Interviewer: The target is the 4-fold beta flower protein from Paraburkholderia: MDRLWTCGGRSLGYRDGDDLWTHDGRHVGRFVGNEVFDRNGRYLGEMMGTSRLVTSQKKIGLVRDGFVPRASRPITTTRYDYSAYPMDDGFEDFPAPENIGG

The starting binder is an antibody Fv, with heavy (HC) and light (LC) chains each numbered sequentially: VH: EVQLVQSGAEVKKPGASVKVSCKASGYTFTDYSIHWVRQAPGQGLEWIGGIFLFFNVKKYRQKFQGRVTMTADTSTSTVYMELSSLRSEDTAVYYCARVDYDSPSGGPPNGLDVWGQGTLVTVSS VL: DVQVTQSPSSLSASVGDRVTITCRSSQSHLEDNIITQLSWYLHKPGKAPQLLIYEVSNRASGVPDRFSGSGSGTDFTLTISSLQPEDFATYYCMQEQNATLTFGQGTKVEIK

This is the structural model for those sequences.
């Protein structure tokens, strides 16, 4: 399992196979290549490097097949937030874990 | 093996420019930011700026704004720092060094973990 | 910009002594959810600086156990528990914040 942060440094959760999990145990996304989609198949963002997620503004509105979230998992230990990685125009930070998938 | 190899020493006159190169090898070039740090004779270490390679974003210490430009060539894994309008107080050893802002293990950033060998720039009137 | 002040500016010590160097930041890391990006470096004449400690207290690979770091908030410390002849050098702390780096002014450690 690979821990993930937003590009802005917020501790998010982890990747397990092709699934994005928040540290509070919610199954909030699915990876298709480097891109991440929510349960309704709406684009959330994409990998920036190996441990961060970022949102490309030009891809907002992309749609794929949705999924049924898996059962909740036990809460994992929250990691500290990191320093923000500077973003260029056309990108914005990946949604904070409290703002994803309800 | 991870290495940063810098270009050779330079002698310049006041008002000229200098461009120092820093070639990276042994790791994925865009996973790290590259920073430039100098040490003038009898002085401490001074951060000049850095280039964040994933988005090609540059951050410069305010003191150097307008005189420094950092660029990268991903095809050769090389970063350049150009300092213009040189003055005698710019005489220093210039280092490049990397920072991991994107650790694959999910661990914390490692600080300036790998440094180039340094490039002496001498500005003499 | 963040300002970082080290003390002392220099010190003389004997082999085997415990040496303590302090670093004070002008900005606090009071937010408990953000990991402190403070690191320590060793610099000898004619050589590139060497990372000793990252994120306050983690020893870099290959750094001897006699080096340790501690601190929180605005006050940080590098300790050398038993000074060795090869430890004469200038030591720097460095703080990262908002993608900018700030070095302390350095502490020169002289043996004797």
């Amino acid at each position: 399992m690979d821990r993930l942060w937003t590009c802005g440094g917020r501790s998010l959760g982890y990747r397990d196979g092709d699934d994005l999990w928040t540290h509070d145990g919610r199954h909030v996304g699915r990876f298709v290549g480097n891109e991440v989609f929510d349960r309704n198949g709406r684009y959330l963002g994409e990998m920036m490097g190996t441990s961060r997620l970022v949102t490309s503004q030009k891809k907002i509105g992309l749609v794929r097949d949705g999924f049924v979230p898996r059962a909740s998992r036990p809460i994992t230990t929250t990691r500290y937030d990191y320093s923000a990685y500077p973003m260029d125009d056309g990108f914005e930070d990946f949604p904070a874990p409290e703002n994803i998938g309800g | 093996e991870v290495q940063l190899v810098q270009s050779g020493a330079e002698v310049k006159k006041p008002g000229a420019s200098v461009k120092v190169s820093c070639k990276a090898s042994g790791y994925t070039f865009t996973d790290y930011s590259i920073h430039w740090v100098r040490q003038a004779p009898g002085q401490g270490l001074e951060w000049i700026g850095g280039i964040f390679l994933f988005f090609n974003v540059k951050k410069y210490r305010q003191k150097f704004q307008g005189r420094v430009t950092m660029t990268a060539d991903t095809s050769t894994s090389t970063v350049y720092m150009e300092l213009s309008s040189l003055r005698s107080e710019d005489t220093a050893v210039y280092y490049c060094a990397r920072v991991d802002y994107d650790s694959p293990s999910g661990g914390p950033p490692n600080g300036l973990d790998v440094w180039g060998q340094g490039t002496l720039v001498t500005v003499s009137s | 910009d963040v300002q970082v002040t080290q003390s002392p500016s220099s010190l003389s010590a004997s082999v085997g002594d415990r040496v303590t160097i302090t670093c004070r930041s002008s900005q606090s890391h009071l937010e408990d959810n953000i990991i402190t990006q403070l690191s320590w470096y060793l610099h000898k004449p004619g050589k590139a600086p060497q990372l000793l400690i990252y994120e306050v207290s983690n020893r870099a690979s290959g750094v001897p156990d006699r080096f340790s770091g501690s601190g929180s908030g605005t006050d940080f410390t590098l300790t050398i528990s038993s000074l060795q002849p090869e430890d004469f050098a200038t030591y720097y702390c460095m703080q990262e914040q908002n993608a900018t780096l700030t070095f302390g002014q350095g502490t020169k450690v002289e043996i004797k």

All structures and binding outcomes here are predictions, with no measurements behind them.

What happens with HC Y101M plus LC I34R/A99G?

Designer: HC Y101 packs against target Y85 and makes a backbone hydrogen bond to target R52. LC I34 grazes target D81, and LC A99 rests on target P86. Computed binding goes up, and this variant becomes the parent sequence. Methionine keeps both tyrosine contacts, while glycine lets go of P86. Arginine lies against D81 and hydrogen-bonds to the target Y82 backbone. That bond may help, but the three mutations share the credit.

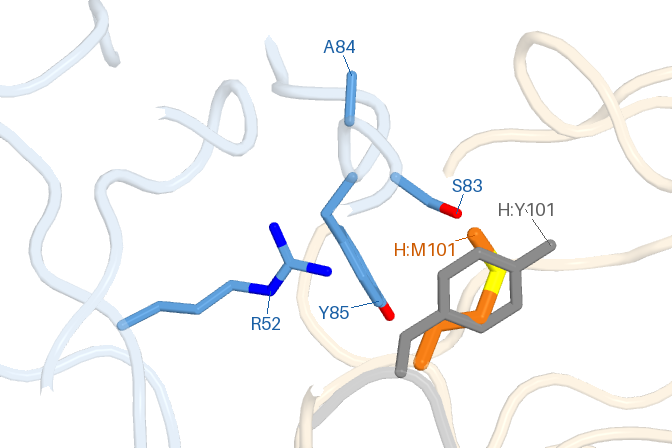
HC Y101M beside target R52, S83, A84 and Y85, with the old side chain gray, the new one orange and target residues blue. In every panel, a dashed line is a polar contact in that particular model; the text counts only contacts that most of the models share.

Interviewer: What about HC F55M?

Designer: This CDR-H2 phenylalanine touches target M48, V54, Y85, M87, D88 and F91, a largely hydrophobic patch. The variant ranks far worse. Methionine reaches only target C7, M48 and Y85, and HC F54 loses its backbone bond to Y85. Poorer coverage of the patch in this pose is the likely cost.

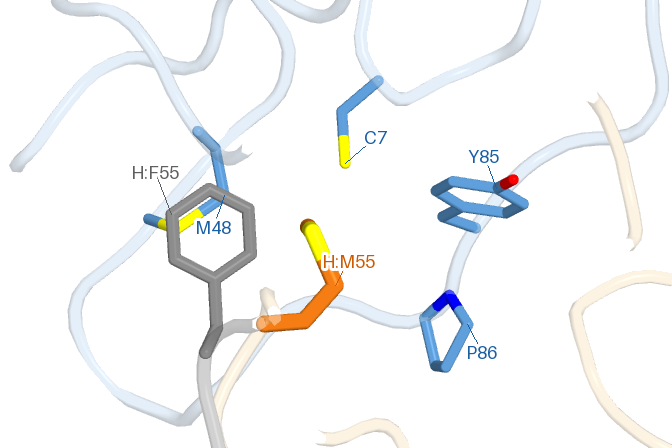
HC F55M near target C7, M48, Y85 and P86, with the old binder laid onto the new pose.

Interviewer: And HC F52D/F54R with LC R34L?

Designer: HC F52 sits against target Y85 and P86, HC F54 against target M48 and Y85, and LC R34 engages target D81 and Y82. Computed binding drops sharply. No reliable pose emerges, so the new contacts are unknown. Placing charges against a nonpolar surface may be responsible, as may removing the arginine.

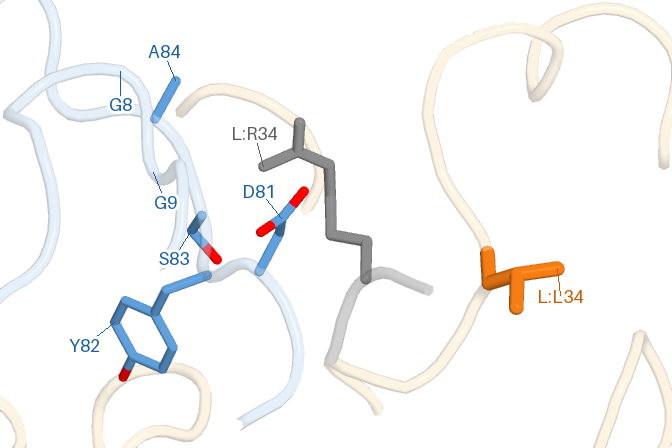
LC R34L overlaid on the earlier pose, near target G8, G9 and D81 through A84.

Interviewer: How does HC F55N/M101Q/P104E fare?

Designer: HC F55 covers the hydrophobic patch. In CDR-H3, M101 contacts target R52 and Y85, and P104 lies against target W5 and Y82. The variant is predicted to bind worse. Asparagine bonds to the target P86 backbone but packs only against M48, glutamine merely brushes the target, and glutamate finds no lasting partner. The polar replacements probably give up more packing than a hydrogen bond repays.

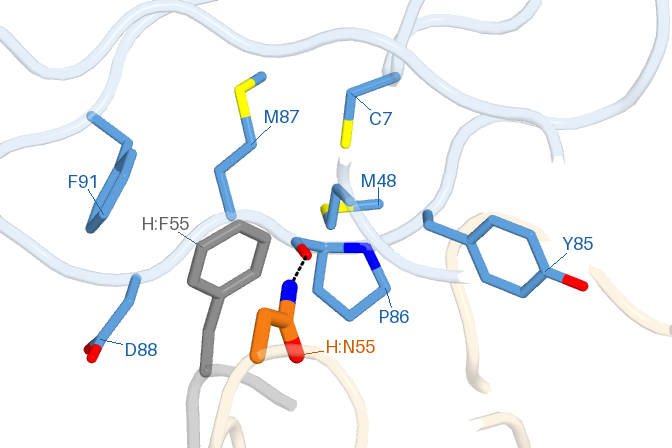
HC F55N among target C7, M48, Y85 through D88, and F91.

Interviewer: What does HC D102L do?

Designer: The aspartate touches target G49 and hydrogen-bonds to the backbone and side chain of T50. The variant ranks better and is carried forward as the parent sequence. Leucine packs against target M48 and Y85, its backbone bonds to target R52, and HC P104 now reaches R52 too. Burying a nonpolar side chain here seems worth more than the polar bonds, for which water competes.

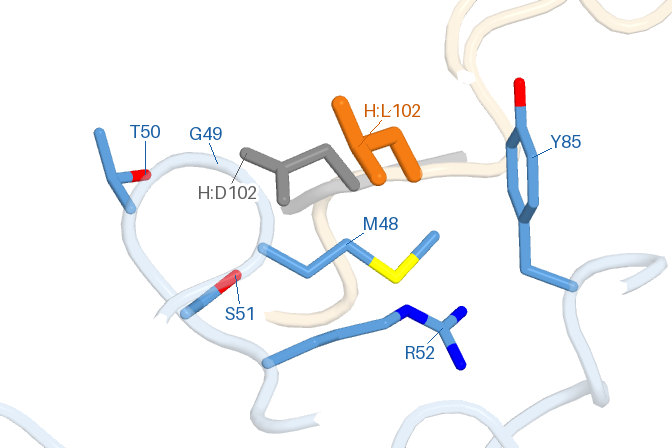
HC D102L with target M48 through R52, and Y85.

Interviewer: What about HC V57E with LC N33F/R34K?

Designer: HC V57 contacts target P86 and D88. LC N33 touches target Y80 and pairs backbones with D81, while LC R34 holds target D81 and Y82. This variant is predicted to bind far worse, and its pose is too uncertain to read. Glutamate might repel target D88, or the CDR-L1 mutations might disturb the backbone pairing.

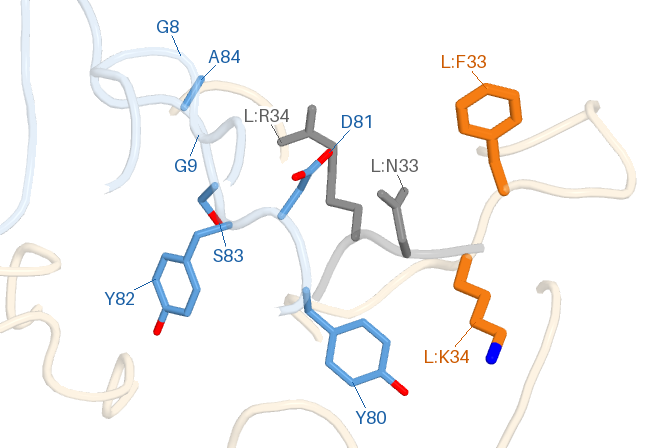
LC N33F/R34K overlaid on the earlier pose, near target G8, G9 and Y80 through A84.

Interviewer: And HC K59Y/S103L/N110M?

Designer: HC K59 rests on target P86, HC S103 skims target T50 and S51, and HC N110 hydrogen-bonds to target Y82. Computed binding goes down. Tyrosine keeps P86, but methionine loses the Y82 bond. Leucine reaches target W5, R52 and Y82, while HC L102, P104 and S105 lose contacts with R52 or W5. It may be displacing its neighbors, though its effect is not isolated.

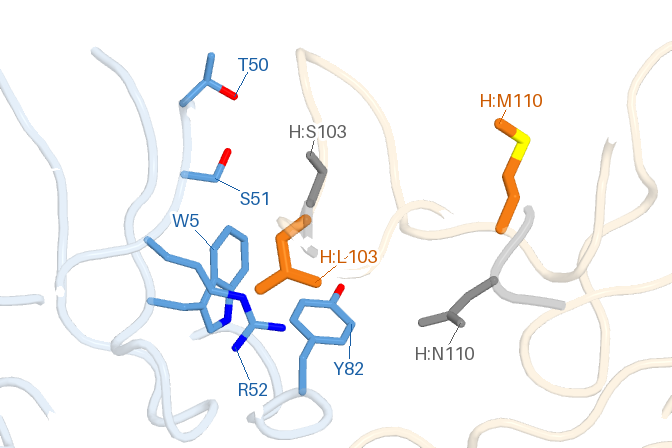
HC S103L/N110M with target W5, T50, S51, R52 and Y82.

Interviewer: What comes of LC N98D?

Designer: This CDR-L3 asparagine has no persistent target contact. The ranking is essentially unchanged, so the parent sequence stays. Aspartate only grazes target A84, probably too lightly to matter.

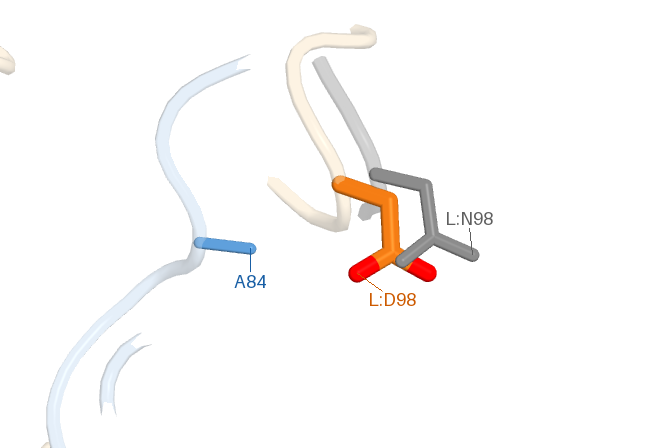
LC N98D beside target A84.

Interviewer: And HC S105D?

Designer: The serine lies against target W5. Computed binding holds about level, and the mutation is not kept. Aspartate retains W5 and adds salt bridges to target R3 and R79. The cost of stripping water from those charges may cancel their attraction.

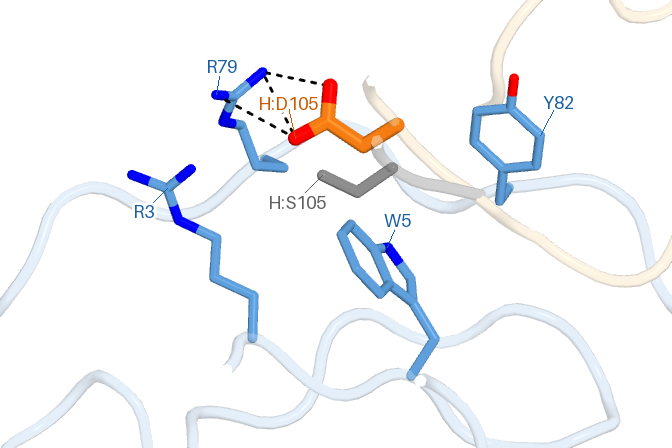
HC S105D with target R3, W5, R79 and Y82.

Interviewer: How about LC D32N?

Designer: This CDR-L1 aspartate just brushes target Y80. The variant ranks about the same and is set aside. Asparagine makes no stable contact, and LC Q37 loses its bond to target S83, suggesting that neither the charge nor that bond is decisive.

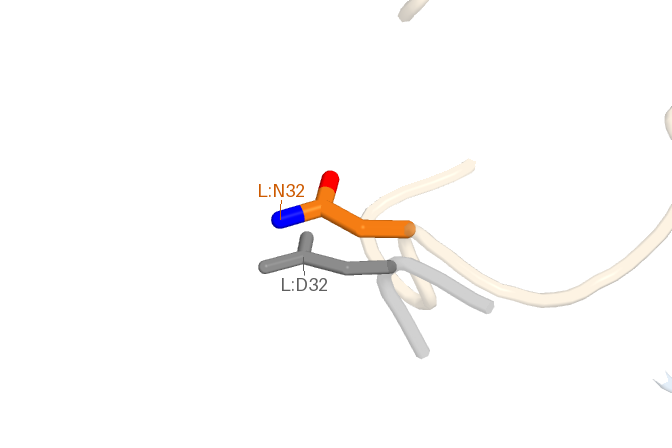
LC D32N, with no target residue near enough to draw.

Interviewer: What happens with HC F52L/S103E plus LC E96N?

Designer: HC F52 packs against target Y85 and P86, HC S103 skims target T50 and S51, and LC E96 hydrogen-bonds to target S83. The combination ranks worse. Leucine keeps both partners, glutamate bonds to T50 and S51, and LC N98 gains target A84, but LC N96 loses S83. That loss or the missing aromatic ring might outweigh the gains; the contacts do not settle it.

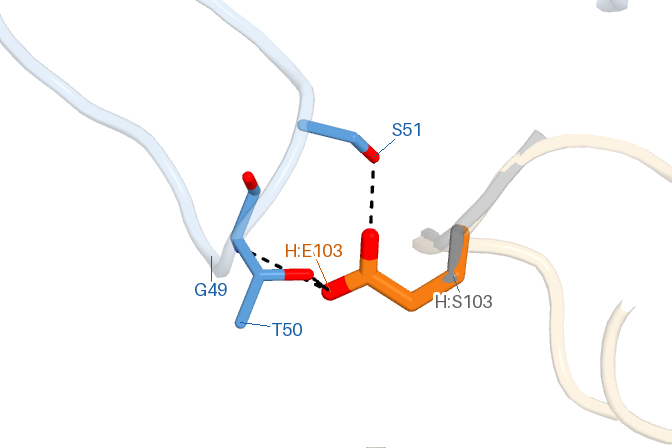
HC S103E beside target G49, T50 and S51.

Interviewer: What about HC P104V alone?

Designer: The proline nestles against target W5, R52 and Y82. Computed binding falls. Valine, though also nonpolar, maintains none of these contacts. Proline's ring restricts the backbone and probably shapes the loop to fit this surface.

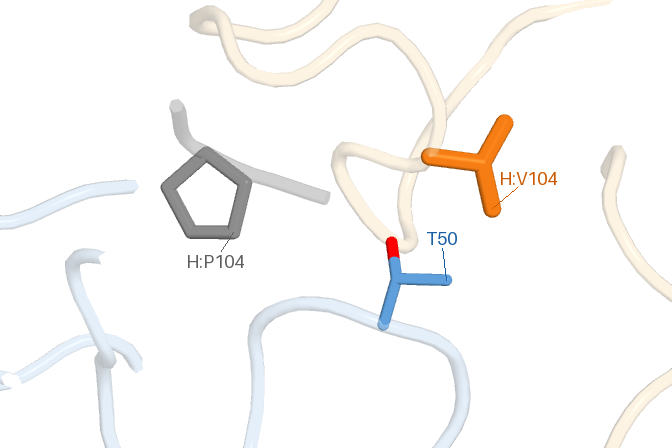
HC P104V near target T50, with the old binder laid onto the new pose.

Interviewer: And HC M101Y/L102N/P104V?

Designer: HC M101 and L102 make backbone bonds to target R52, the leucine also covers target M48 and Y85, and the proline meets target W5, R52 and Y82. The variant is predicted to bind worse. Tyrosine keeps R52 and touches Y85, but asparagine and valine make only glancing contacts. Lost packing is the likely cause, in line with the single mutations at HC 102 and 104.

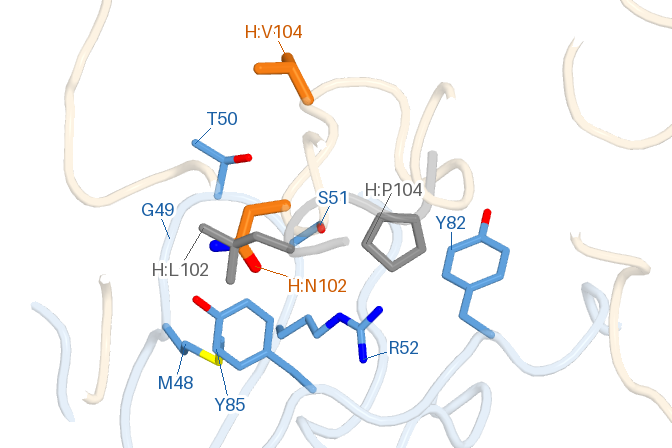
HC L102N/P104V with target M48 through R52, Y82 and Y85.

Interviewer: How does HC L102G/G106S with LC Q37E do?

Designer: HC L102 engages target M48, R52 and Y85, HC G106 has no regular partner, and LC Q37 bonds to target S83. Computed binding goes down steeply. The new glycine makes only a backbone bond to target S51, serine adds nothing, and glutamate scarcely reaches S83. HC P104 leaves its usual partners for target T50. Removing the leucine may let CDR-H3 shift, though the other mutations could contribute.

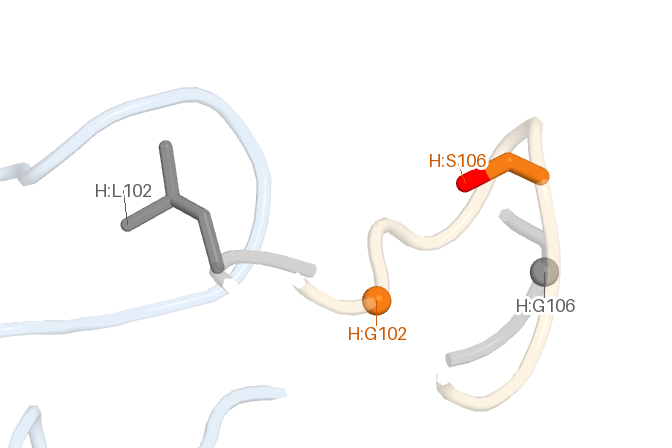
HC L102G/G106S, with the old binder laid onto the new pose and no target residue near enough to draw.

Interviewer: What about HC F55M/M101Y/P104V?

Designer: These positions supply, respectively, the hydrophobic patch contacts, a backbone bond to target R52, and packing against target W5, R52 and Y82. The variant ranks far worse. Methionine misses target V54 and D88, tyrosine touches target Y85, and valine only skims target T50 and S51. HC 101 and 102 both lose their R52 bonds. Loosening two loops together plausibly explains the large drop.

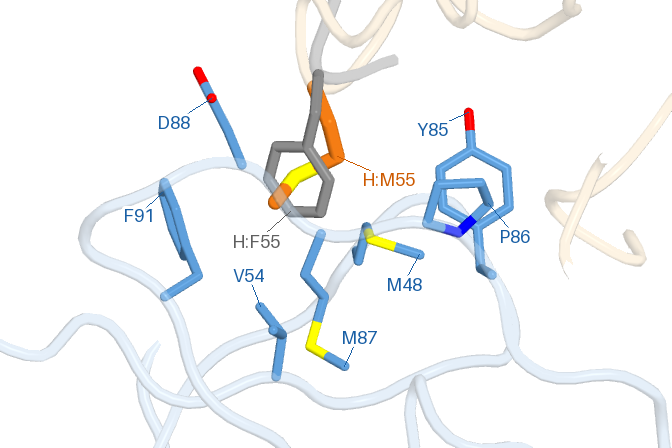
HC F55M among target M48, V54, Y85 through D88, and F91.

Interviewer: And HC F54K/F55M/M101F?

Designer: HC F54 touches target M48 and Y85, with a backbone bond to the latter. HC F55 covers its patch, and HC M101 bonds to target R52. Computed binding barely moves, and the parent sequence stands. Both backbone bonds survive, lysine still lies against Y85, and methionine keeps every patch contact except target V54. Methionine's cost at HC 55 thus seems to depend on its surroundings, though which companion mutation offsets it is unclear.

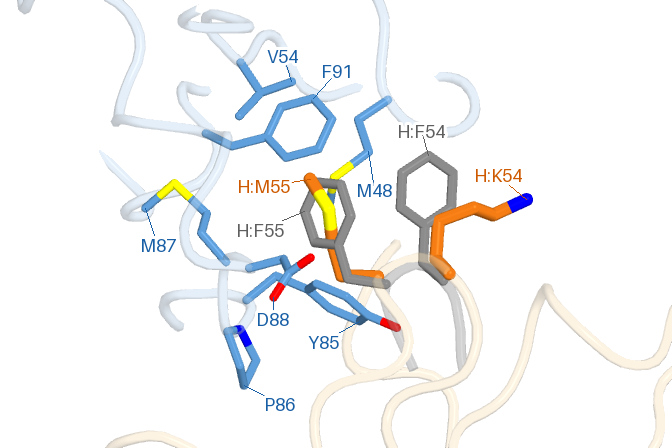
HC F54K/F55M among target M48, V54, Y85 through D88, and F91.

Interviewer: What does HC S105V do?

Designer: The serine touches target W5. The variant is predicted to bind about equally well and is not adopted. Valine keeps that contact, as aspartate does, so the position appears tolerant.

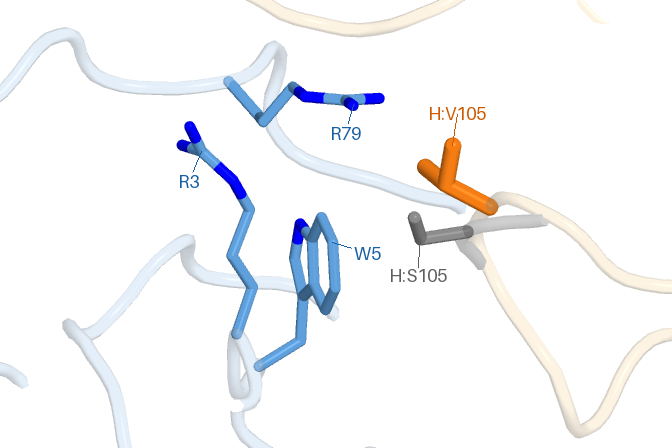
HC S105V with target R3, W5 and R79.

Interviewer: Which design is best overall?

Designer: The one carrying HC Y101M/D102L and LC I34R/A99G. It is predicted to bind far better than the start, with moderate confidence in the modelled interface.

Its sequence is: VH: EVQLVQSGAEVKKPGASVKVSCKASGYTFTDYSIHWVRQAPGQGLEWIGGIFLFFNVKKYRQKFQGRVTMTADTSTSTVYMELSSLRSEDTAVYYCARVDMLSPSGGPPNGLDVWGQGTLVTVSS VL: DVQVTQSPSSLSASVGDRVTITCRSSQSHLEDNRITQLSWYLHKPGKAPQLLIYEVSNRASGVPDRFSGSGSGTDFTLTISSLQPEDFATYYCMQEQNGTLTFGQGTKVEIK

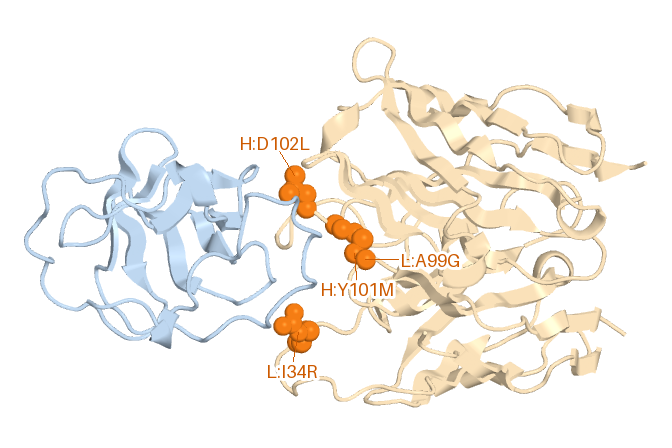
The final complex, with the target pale blue, the binder pale orange and the side chains that differ from the start as orange spheres.

Interviewer: What does this target want from a binder?

Designer: The predictions favor nonpolar packing around target M48 and Y85. Single mutations support phenylalanine at HC 55 and leucine at HC 102 there, along with proline at HC 104 against target W5, R52 and Y82. Backbone bonds from CDR-H2 to target Y85, CDR-H3 to target R52 and CDR-L1 to target D81 frame that packing.

Evidence for aromatic HC F52, nonpolar HC V57 and the hydrogen-bonding HC N110, LC R34 and LC E96 is weaker, because they change only in combinations. HC 105, LC 32 and LC 98 tolerate the mutations tried, without gain even from new salt bridges.

The predictions argue against small or polar residues at HC 102, replacing the proline, and shrinking the reach of HC 55. Acidic residues at HC 52 or 57 also look risky, although lysine at HC 54 is tolerated in one combination.